Mutating a nanobody against a Clostridium PadR-like regulator

The starting design is a 120-residue nanobody that sits along an acidic helix of its target, a PadR-like transcriptional regulator from Clostridium. Every structure and every effect on binding described here comes from computer prediction, not from measurement.

Target sequence: MSIKDFIPMSETAYYILLSLTEERHGYAVMQYVSKLTNERINLGPGTLYGTLSKLEKTDLVMITKQENKRKYYKITEQGEEVLEAEIQRIEELYTNGREVFSNGRK

Starting nanobody: QVQLVETGGGLVQAGGSLRLSCAASGNISSIFSMGWFRQAPGKQRELVAAIGRLGATRYADSVKGRFTISRDNTKGSVYLQMNSLKPEDTAVYYCAARVRLNYPDYEQYWGRGTQVTVSS

Structure prediction before any mutation:
Amino acid sequence: MSIKDFIPMSETAYYILLSLTEERHGYAVMQYVSKLTNERINLGPGTLYGTLSKLEKTDLVMITKQENKRKYYKITEQGEEVLEAEIQRIEELYTNGREVFSNGRK
Amino acid sequence: QVQLVETGGGLVQAGGSLRLSCAASGNISSIFSMGWFRQAPGKQRELVAAIGRLGATRYADSVKGRFTISRDNTKGSVYLQMNSLKPEDTAVYYCAARVRLNYPDYEQYWGRGTQVTVSS
């Protein structure tokens, strides 16, 4: 599958993938995303584990270990490539949007 | 512009080990990921292992548990530790680097390759 098949990402998938640039169990992902977004995004277990399952099945994250009855996840090399591509897409959106409002023409 | 130079190939008996090294030069700050591919005579070039800027890895199924990829972020170097080598691992091994271009495109650079020969 090419990088283009994974983007654009949903906001939920984006933040979950971003949080997994470090190894984390699911509850830690929820805490990280909430803190990073100043509680705008508070993931429920269904959304969290549904998204983790999809990311794992598509090889964007992997389960690294199971410890204390918790699965730990981390981004894969393919997941890093997708995350970087999505960030670049967002930068283009941001820049073009700012240009329209900054100078009043296209 | 990135240039890649591989070292560490050679002849080894089955069950032995080798460590491949790849040094990048040029605009190494633009390298997003590095990896190793291999090509046996009469076969297509295939991914062996890749490693991202943040250290995330990917391995071909045929080498999982036997090979380990690592990188030195400050030197722009990537390494492949190959253990428990099999005759089927015999190939030319190529270092590869992906360099960021305009979204969503990347440019891929290749080294000259280094021969690995595993005798039974």

Residues are numbered sequentially along each chain, not by an antibody scheme. The nanobody's CDR2 loop gathers around the target's Glu80, which hydrogen bonds to the backbone of Arg53, Leu54, Gly55 and Ala56. The nanobody's Arg58 and Arg98 form salt bridges with the target's Glu77 and Glu81, respectively, and Ser33 in CDR1 hydrogen bonds to both glutamates. CDR3 reaches farther along the helix, toward Gln88 and Arg89. Each round mutates the nanobody, starting from the best design so far and using it as the comparison.

Round 1. Problem: What does A56N + Y103W do, enlarging one residue in CDR2 and another in CDR3? Solution: It comes out behind in the prediction. Ala56 originally rests on the target's Ile75, Thr76 and Glu80, and Tyr103 on its Ile7, Ala85 and Arg89. The variant cannot be placed reliably, so its contacts are unknown. Either larger side chain might crowd its site.

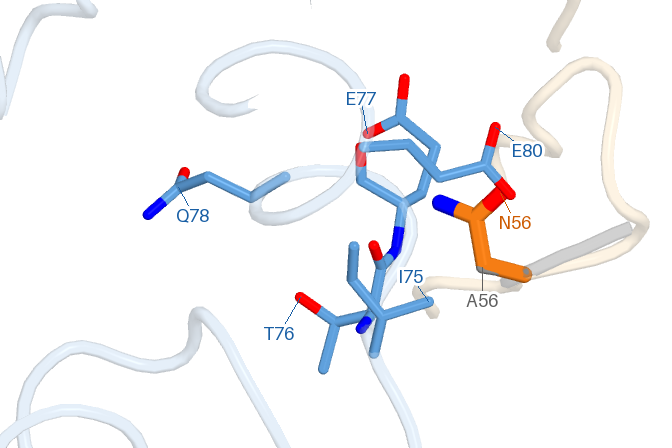
A56N near the target's Ile75, Thr76 and Glu80, with the variant laid onto the earlier pose, the old side chain gray, the new one orange and target residues blue. The close-ups each come from a single predicted structure, whose polar contacts are dashed; some don't hold up in repeat predictions, and the text doesn't count them.

Round 2. Problem: How does I51D + A56N fare, with both mutations in CDR2? Solution: This pair is a poorer predicted binder, with no dependable pose. Ile51 only grazes the target's Glu77, but an aspartate there could unsettle the loop or repel the acidic surface. Asn56 is common to both rounds so far, which raises suspicion without isolating it.

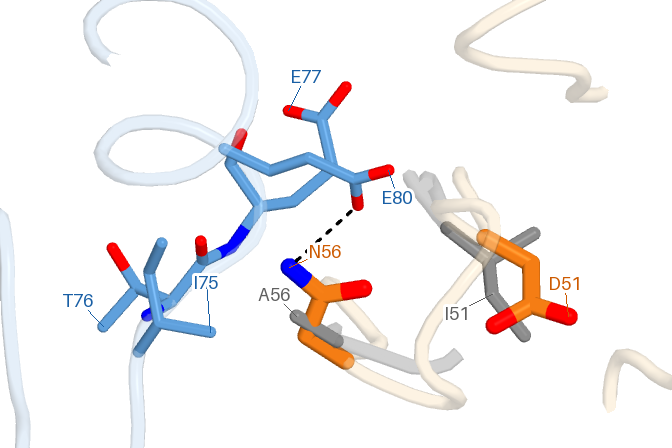
I51D + A56N beside the target's Ile75, Thr76, Glu77 and Glu80.

Round 3. Problem: What happens when Y103Q trades an aromatic ring for a flexible amide? Solution: Predicted binding is about the same. Gln103 keeps none of the tyrosine's packing on the target's Ile7, Ala85 and Arg89 and finds no lasting partner. The nanobody's Arg58 also loses its hydrogen bond to Gln78, and Arg98 its packing on Glu81. These contacts seem to contribute less than their appearance suggests.

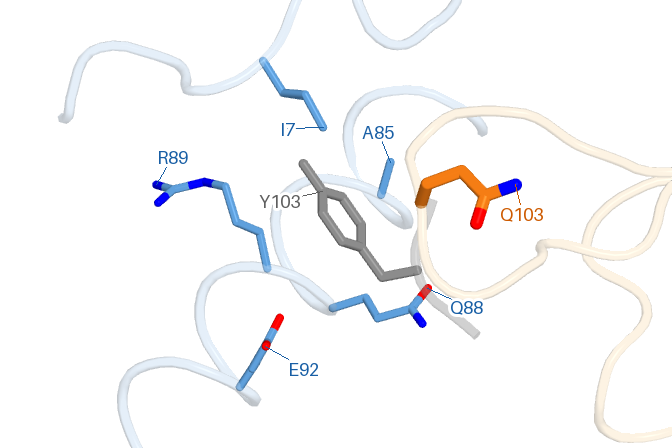
Y103Q with the target's Ile7, Ala85, Gln88 and Arg89.

Round 4. Problem: What comes of adding two positive charges with L54R + Y103R? Solution: The pair is predicted to diminish binding. Leu54 had packed against the target's Thr21 and Glu80, while Tyr103 lay against its Arg89, a potentially repulsive neighbor for arginine. With no trustworthy pose, neither mutation can be singled out, but adding positive charge is evidently not enough on this acidic face.

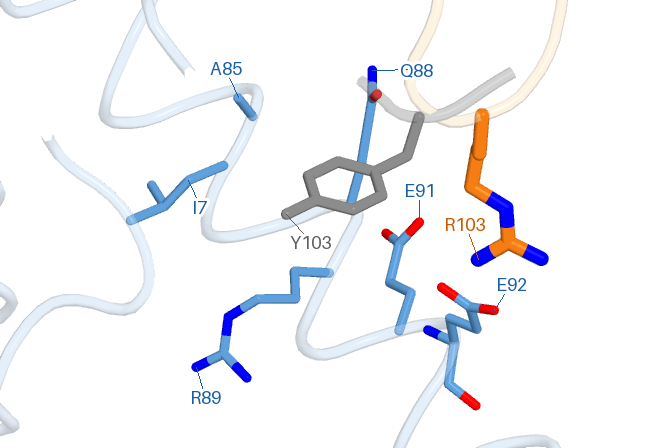
L54R + Y103R laid onto the earlier pose, showing position 103 near the target's Ile7, Ala85 and Arg89.

Round 5. Problem: How does CDR3 respond to P104R? Solution: The variant comes out ahead in the prediction and becomes the best design so far. Arg104 packs on the target's Lys4, just as proline did, so the local contact explains little. Elsewhere, the nanobody's Arg100 gains a salt bridge with Glu81, while the Ser33 hydrogen bond to Glu81, the Arg58 hydrogen bond to Gln78 and the Arg98 packing on Glu81 disappear. Removing the rigid proline may let the loop settle differently.

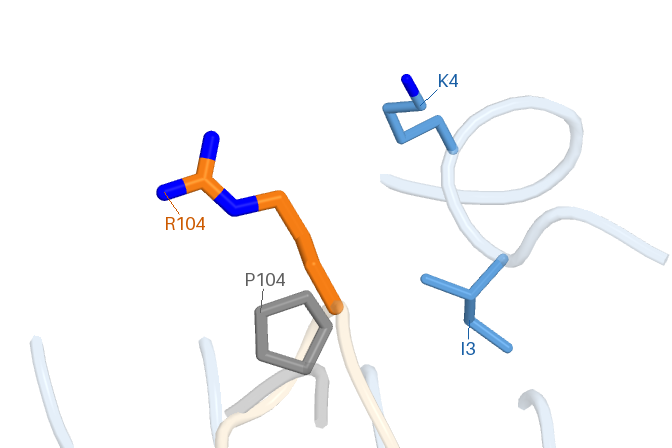
P104R next to the target's Ile3 and Lys4.

Round 6. Problem: With Arg104 in place, what is the effect of T57N + Y103V? Solution: The result is a poorer predicted binder. Asn57 brushes the target's Glu77 as lightly as threonine did. The shorter Val103 retains the tyrosine's packing on Gln88 and Arg89 but no longer reaches Ile7 or Ala85. Since Y103Q shed more at no clear cost, that loss is an incomplete explanation, and T57N may contribute.

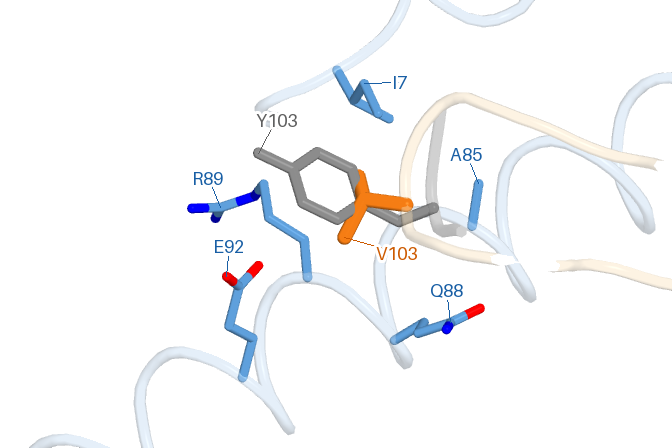
Y103V, from T57N + Y103V, with the target's Ile7, Ala85, Gln88 and Arg89.

Round 7. Problem: What about L54F + N102D, a ring in CDR2 and an acid in CDR3? Solution: The prediction stays roughly level, and neither mutation is kept. Phe54 preserves leucine's contacts with the target's Thr21 and Glu80 and adds a backbone hydrogen bond to Lys74. Asp102, like asparagine, only skims Gln88. The nanobody's Ala56 and Arg58 gain packing on Glu77, and Phe32 on Glu84, but Arg53 loses a salt bridge with Glu84, so gains and losses may cancel.

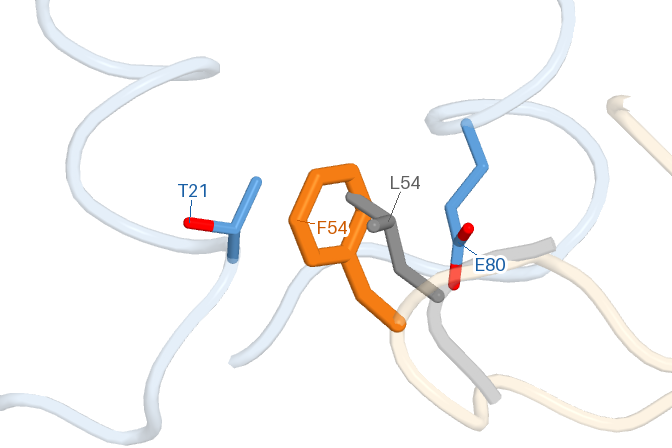
L54F, from L54F + N102D, beside the target's Thr21 and Glu80.

Round 8. Problem: How does L54F + A56G perform, enlarging one CDR2 side chain and removing another? Solution: It is predicted to boost binding greatly, and both mutations join Arg104 in the best design so far. Phe54 makes the same contacts as in round 7. Gly56 gives up alanine's packing on the target's Ile75, Thr76 and Glu80 but keeps the backbone hydrogen bond to Glu80. The nanobody's Thr57 now hydrogen bonds to Glu77, backbone to backbone, and Arg58 packs on Glu77 and adds a salt bridge with Glu81. The salt bridges from Arg53 to Glu84 and Arg100 to Glu81 are lost. Glycine plausibly lets the loop lie closer, though A56G is not tested alone and may depend on Phe54.

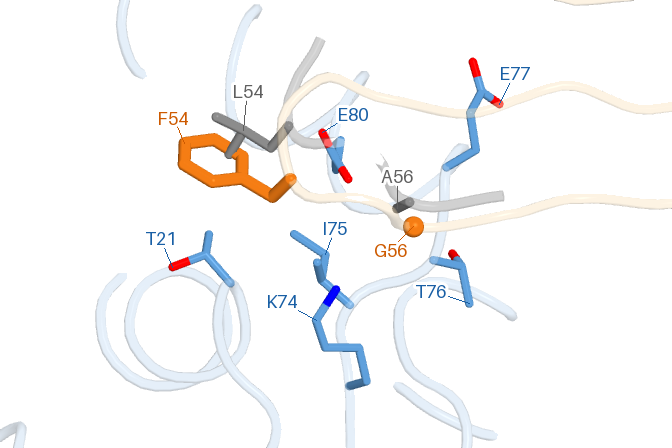
L54F + A56G among the target's Thr21, Lys74, Ile75, Thr76, Glu77 and Glu80.

Round 9. Problem: What does a lysine in CDR1, F32K, bring? Solution: Predicted binding hardly moves. Phe32 packed on the target's Glu81, whereas Lys32 lies against Glu84 without forming a salt bridge. The nanobody's Arg100 also picks up packing on Glu84, but Arg58 loses its Glu77 packing and its Glu81 salt bridge. Contacts are redistributed with no apparent gain.

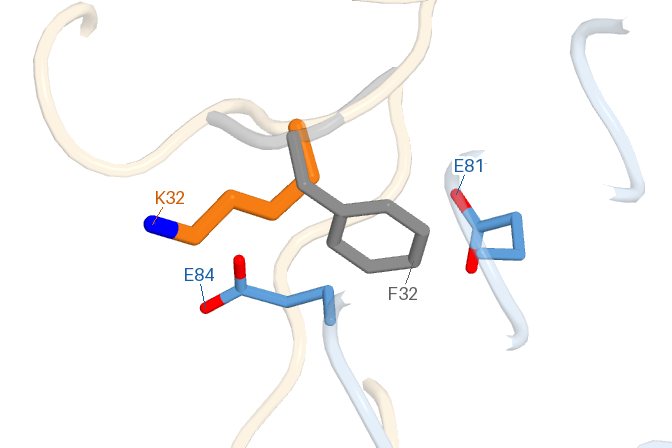
F32K with the target's Glu81 and Glu84.

Round 10. Problem: What does N102D do by itself? Solution: It comes out about even in the prediction. Both asparagine and aspartate make only glancing contact with the target's Gln88. A residue at the rim can remain surrounded by water, which may be why the extra negative charge is tolerated.

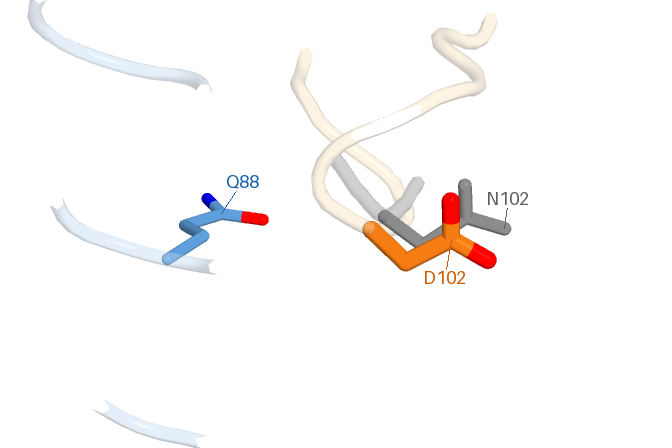
N102D near the target's Gln88.

Round 11. Problem: How does G52H play out within CDR2? Solution: The variant is a far poorer predicted binder and has no reliable pose. Gly52 makes only faint contact with the target's Glu77 and Glu80, but it directly precedes the stretch of backbone that holds Glu80. A histidine ring probably lacks room there or distorts the turn. A residue with little contact can still matter through its small size.

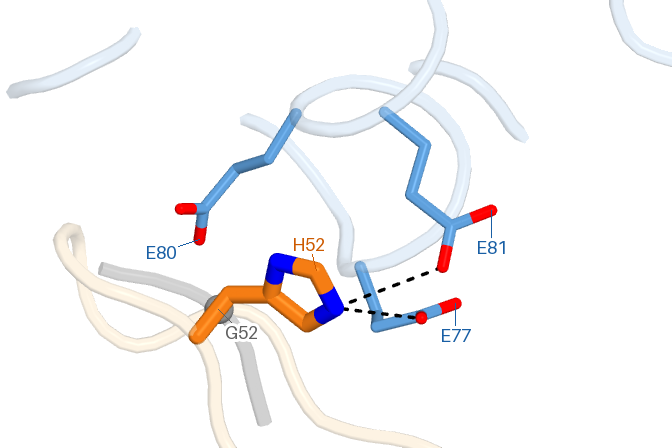
G52H facing the target's Glu77, Glu80 and Glu81.

Round 12. Problem: What is the outcome of F32K + Y103R? Solution: It falls behind in the prediction. Lys32 again shifts from the target's Glu81 to Glu84. Arg103 merely grazes Gln88, abandoning the tyrosine's packing on Ile7, Ala85, Gln88 and Arg89, and the nanobody's Arg100 loses its own Gln88 packing. F32K alone was neutral, which points to Y103R or to the combination.

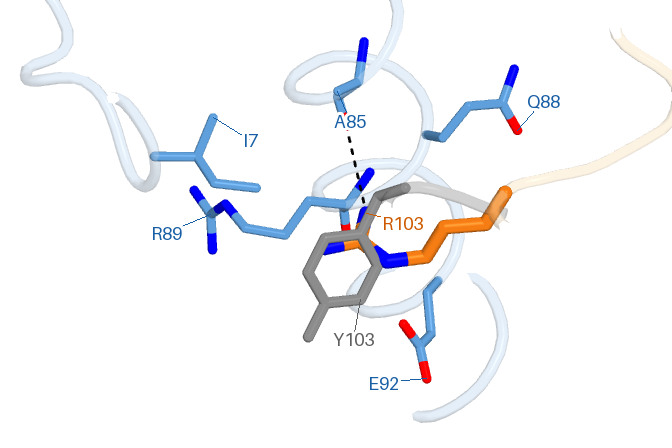
Y103R, from F32K + Y103R, with the target's Ile7, Ala85, Gln88 and Arg89.

Round 13. Problem: What changes with the smaller polar side chain of N102S? Solution: Predicted binding is essentially unchanged. Ser102 turns a faint contact with the target's Gln88 into a backbone hydrogen bond, and the nanobody's Arg100 gains packing on Glu84. An exposed hydrogen bond competes with water, so it may be worth little.

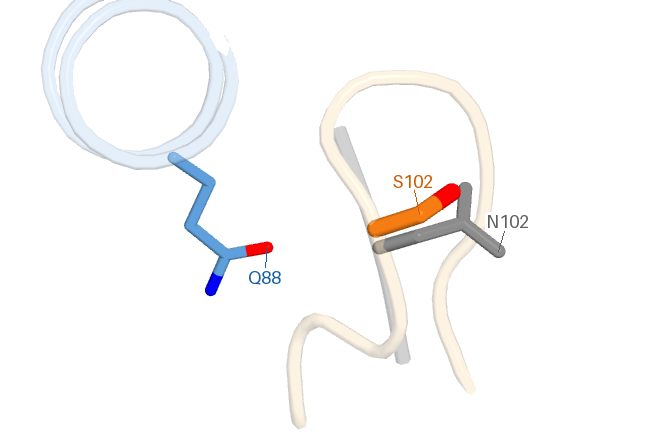
N102S beside the target's Gln88.

Round 14. Problem: What follows from placing a ring in CDR2 with G56F? Solution: It is predicted to diminish binding sharply, and no convincing pose emerges. Gly56 had offered just its backbone to the target's Glu80. Even alanine touched Ile75 and Thr76 from this position, so phenylalanine likely wedges the loop away from the target.

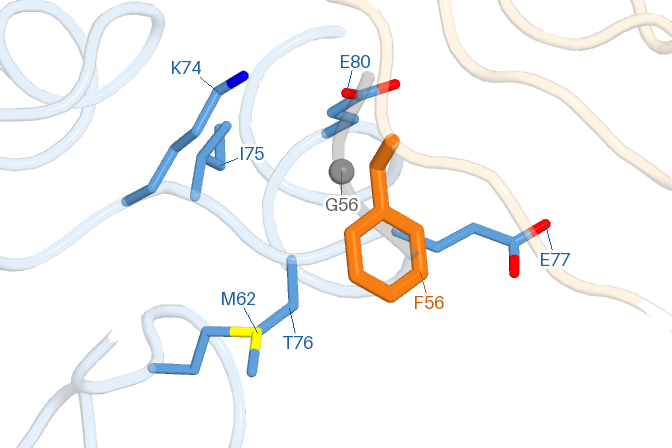
G56F near the target's Lys74, Ile75, Thr76 and Glu80.

Round 15. Problem: How does R58F fare, exchanging a charge for a ring? Solution: It comes out far behind in the prediction. Arg58 packed on the target's Glu77 and formed salt bridges with Glu77 and Glu81, which phenylalanine cannot do. In the altered pose, Phe58 rests on the target's Thr64 and Lys74 instead. The arginine appears to help anchor the nanobody on the acidic helix.

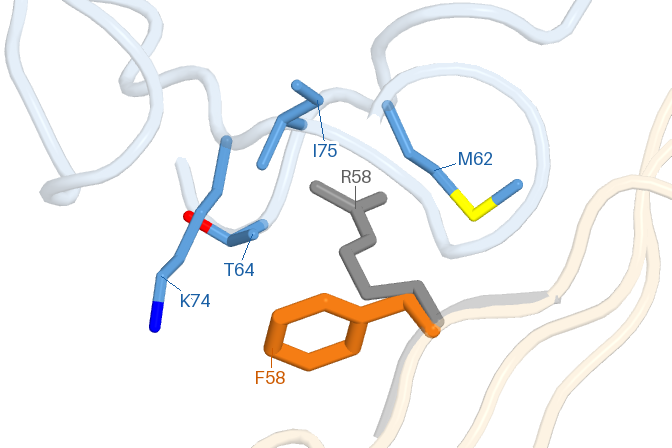
R58F near the target's Thr64 and Lys74, with the old binder laid onto the new pose.

Round 16. Problem: What does G55L do to the CDR2 turn? Solution: The variant is a comparable predicted binder. Leu55 keeps the glycine's backbone hydrogen bond to the target's Glu80, and the nanobody's Arg100 adds packing on Glu84. The leucine side chain presumably points toward solvent, so neighboring glycines need not be equally restricted.

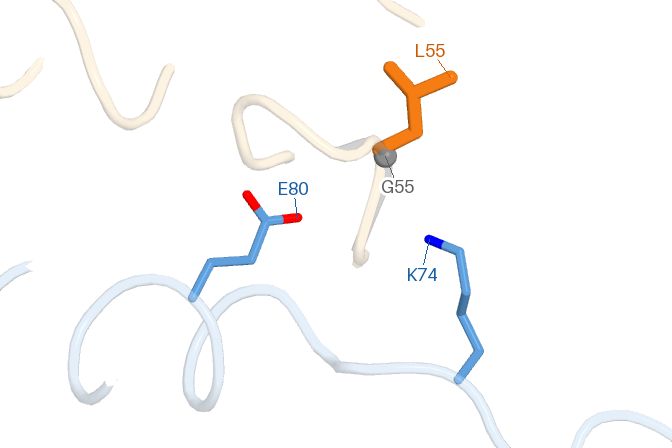
G55L with the target's Lys74 and Glu80.

Round 17. Problem: What difference does the branched side chain of N102T make? Solution: The prediction is much as before. Thr102 stays at the fringe of the target's Gln88, as asparagine does, consistent with a position that contributes little.

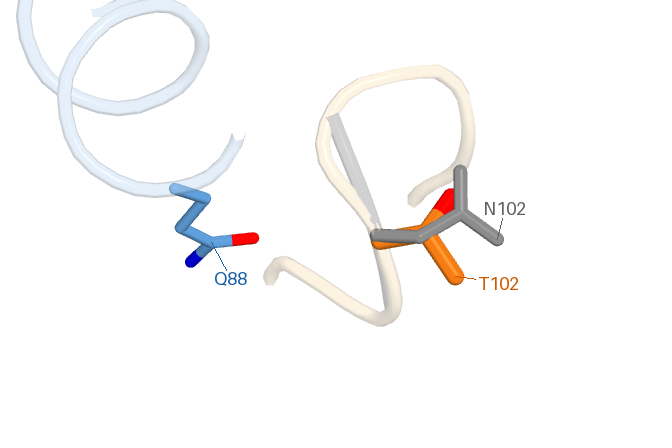
N102T next to the target's Gln88.

Round 18. Problem: How do the adjacent arginines of N102R + Y103R behave? Solution: They finish about level in the prediction. Neither holds a steady contact, so both the light touch of Asn102 on the target's Gln88 and all of Tyr103's packing vanish. The nanobody's Phe32 gains packing on Glu80, and Arg100 on Glu84. The contacts do not clearly explain the contrast with round 12, but Arg103 is not always costly.

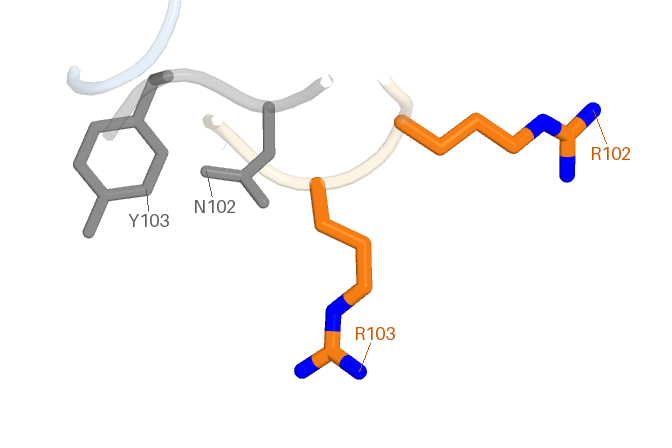
N102R + Y103R with the old binder laid onto the new pose and no target residue close enough to draw.

Round 19. Problem: What does the polar side chain of G56N do by itself? Solution: It yields a much poorer predicted binder. Where glycine made one backbone hydrogen bond to the target's Glu80, Asn56 hydrogen bonds to Lys74, Glu80 and the backbone of Ile75, and packs on Ile75, Thr76 and Glu80. However, the nanobody loses the Gly55 backbone bond to Glu80, the Thr57 backbone bond to Glu77 and the Arg58 packing on Glu77. Asparagine seems to win its own contacts by displacing its neighbors, which may also account for rounds 1 and 2.

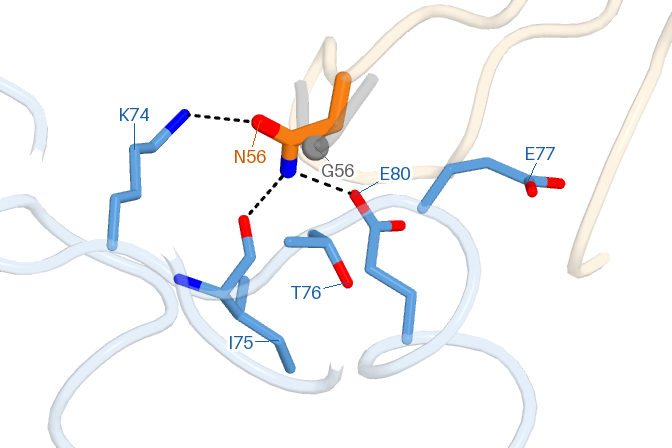
G56N among the target's Lys74, Ile75, Thr76, Glu77 and Glu80.

The best design overall is the one from round 8, carrying L54F + A56G + P104R. It is a far better predicted binder than the start, although its modelled interface is only moderately confident.

Final nanobody: QVQLVETGGGLVQAGGSLRLSCAASGNISSIFSMGWFRQAPGKQRELVAAIGRFGGTRYADSVKGRFTISRDNTKGSVYLQMNSLKPEDTAVYYCAARVRLNYRDYEQYWGRGTQVTVSS

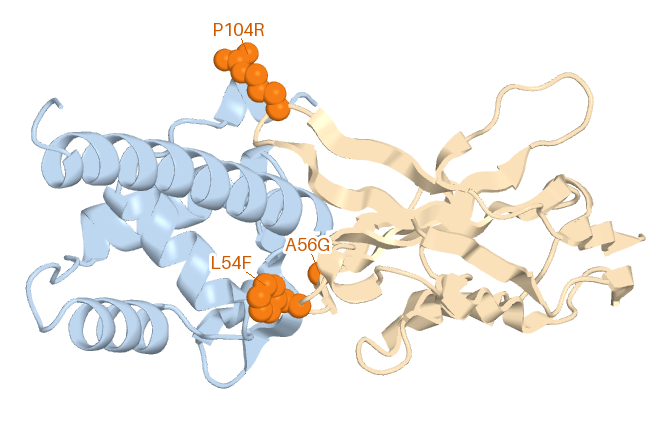
The whole final complex, with the target pale blue, the nanobody pale orange and side chains that differ from the start as orange spheres.

The predictions favor a binder that fits closely around the target's Glu77, Glu80 and Glu81. Nanobody residues 53 to 56 present their backbone to Glu80, and Thr57 pairs with the backbone of Glu77. Glycine is preferred at 52 and 56, while 55 tolerates leucine. Position 54 suits a hydrophobic side chain against the target's Thr21, with phenylalanine favored alongside Gly56. Arginine at 58 meets Glu77 and Glu81, supported by the nanobody's Arg98 and Ser33, which were never mutated.

CDR3 is more forgiving. Position 102 accepts several polar residues, Tyr103 is a reasonable but not indispensable choice, and arginine is preferred to proline at 104, despite having no steady target contact in the final model. The things to avoid are bulk at 52 or 56, loss of the charge at 58, and new side-chain contacts that cost CDR2 its backbone hydrogen bonds.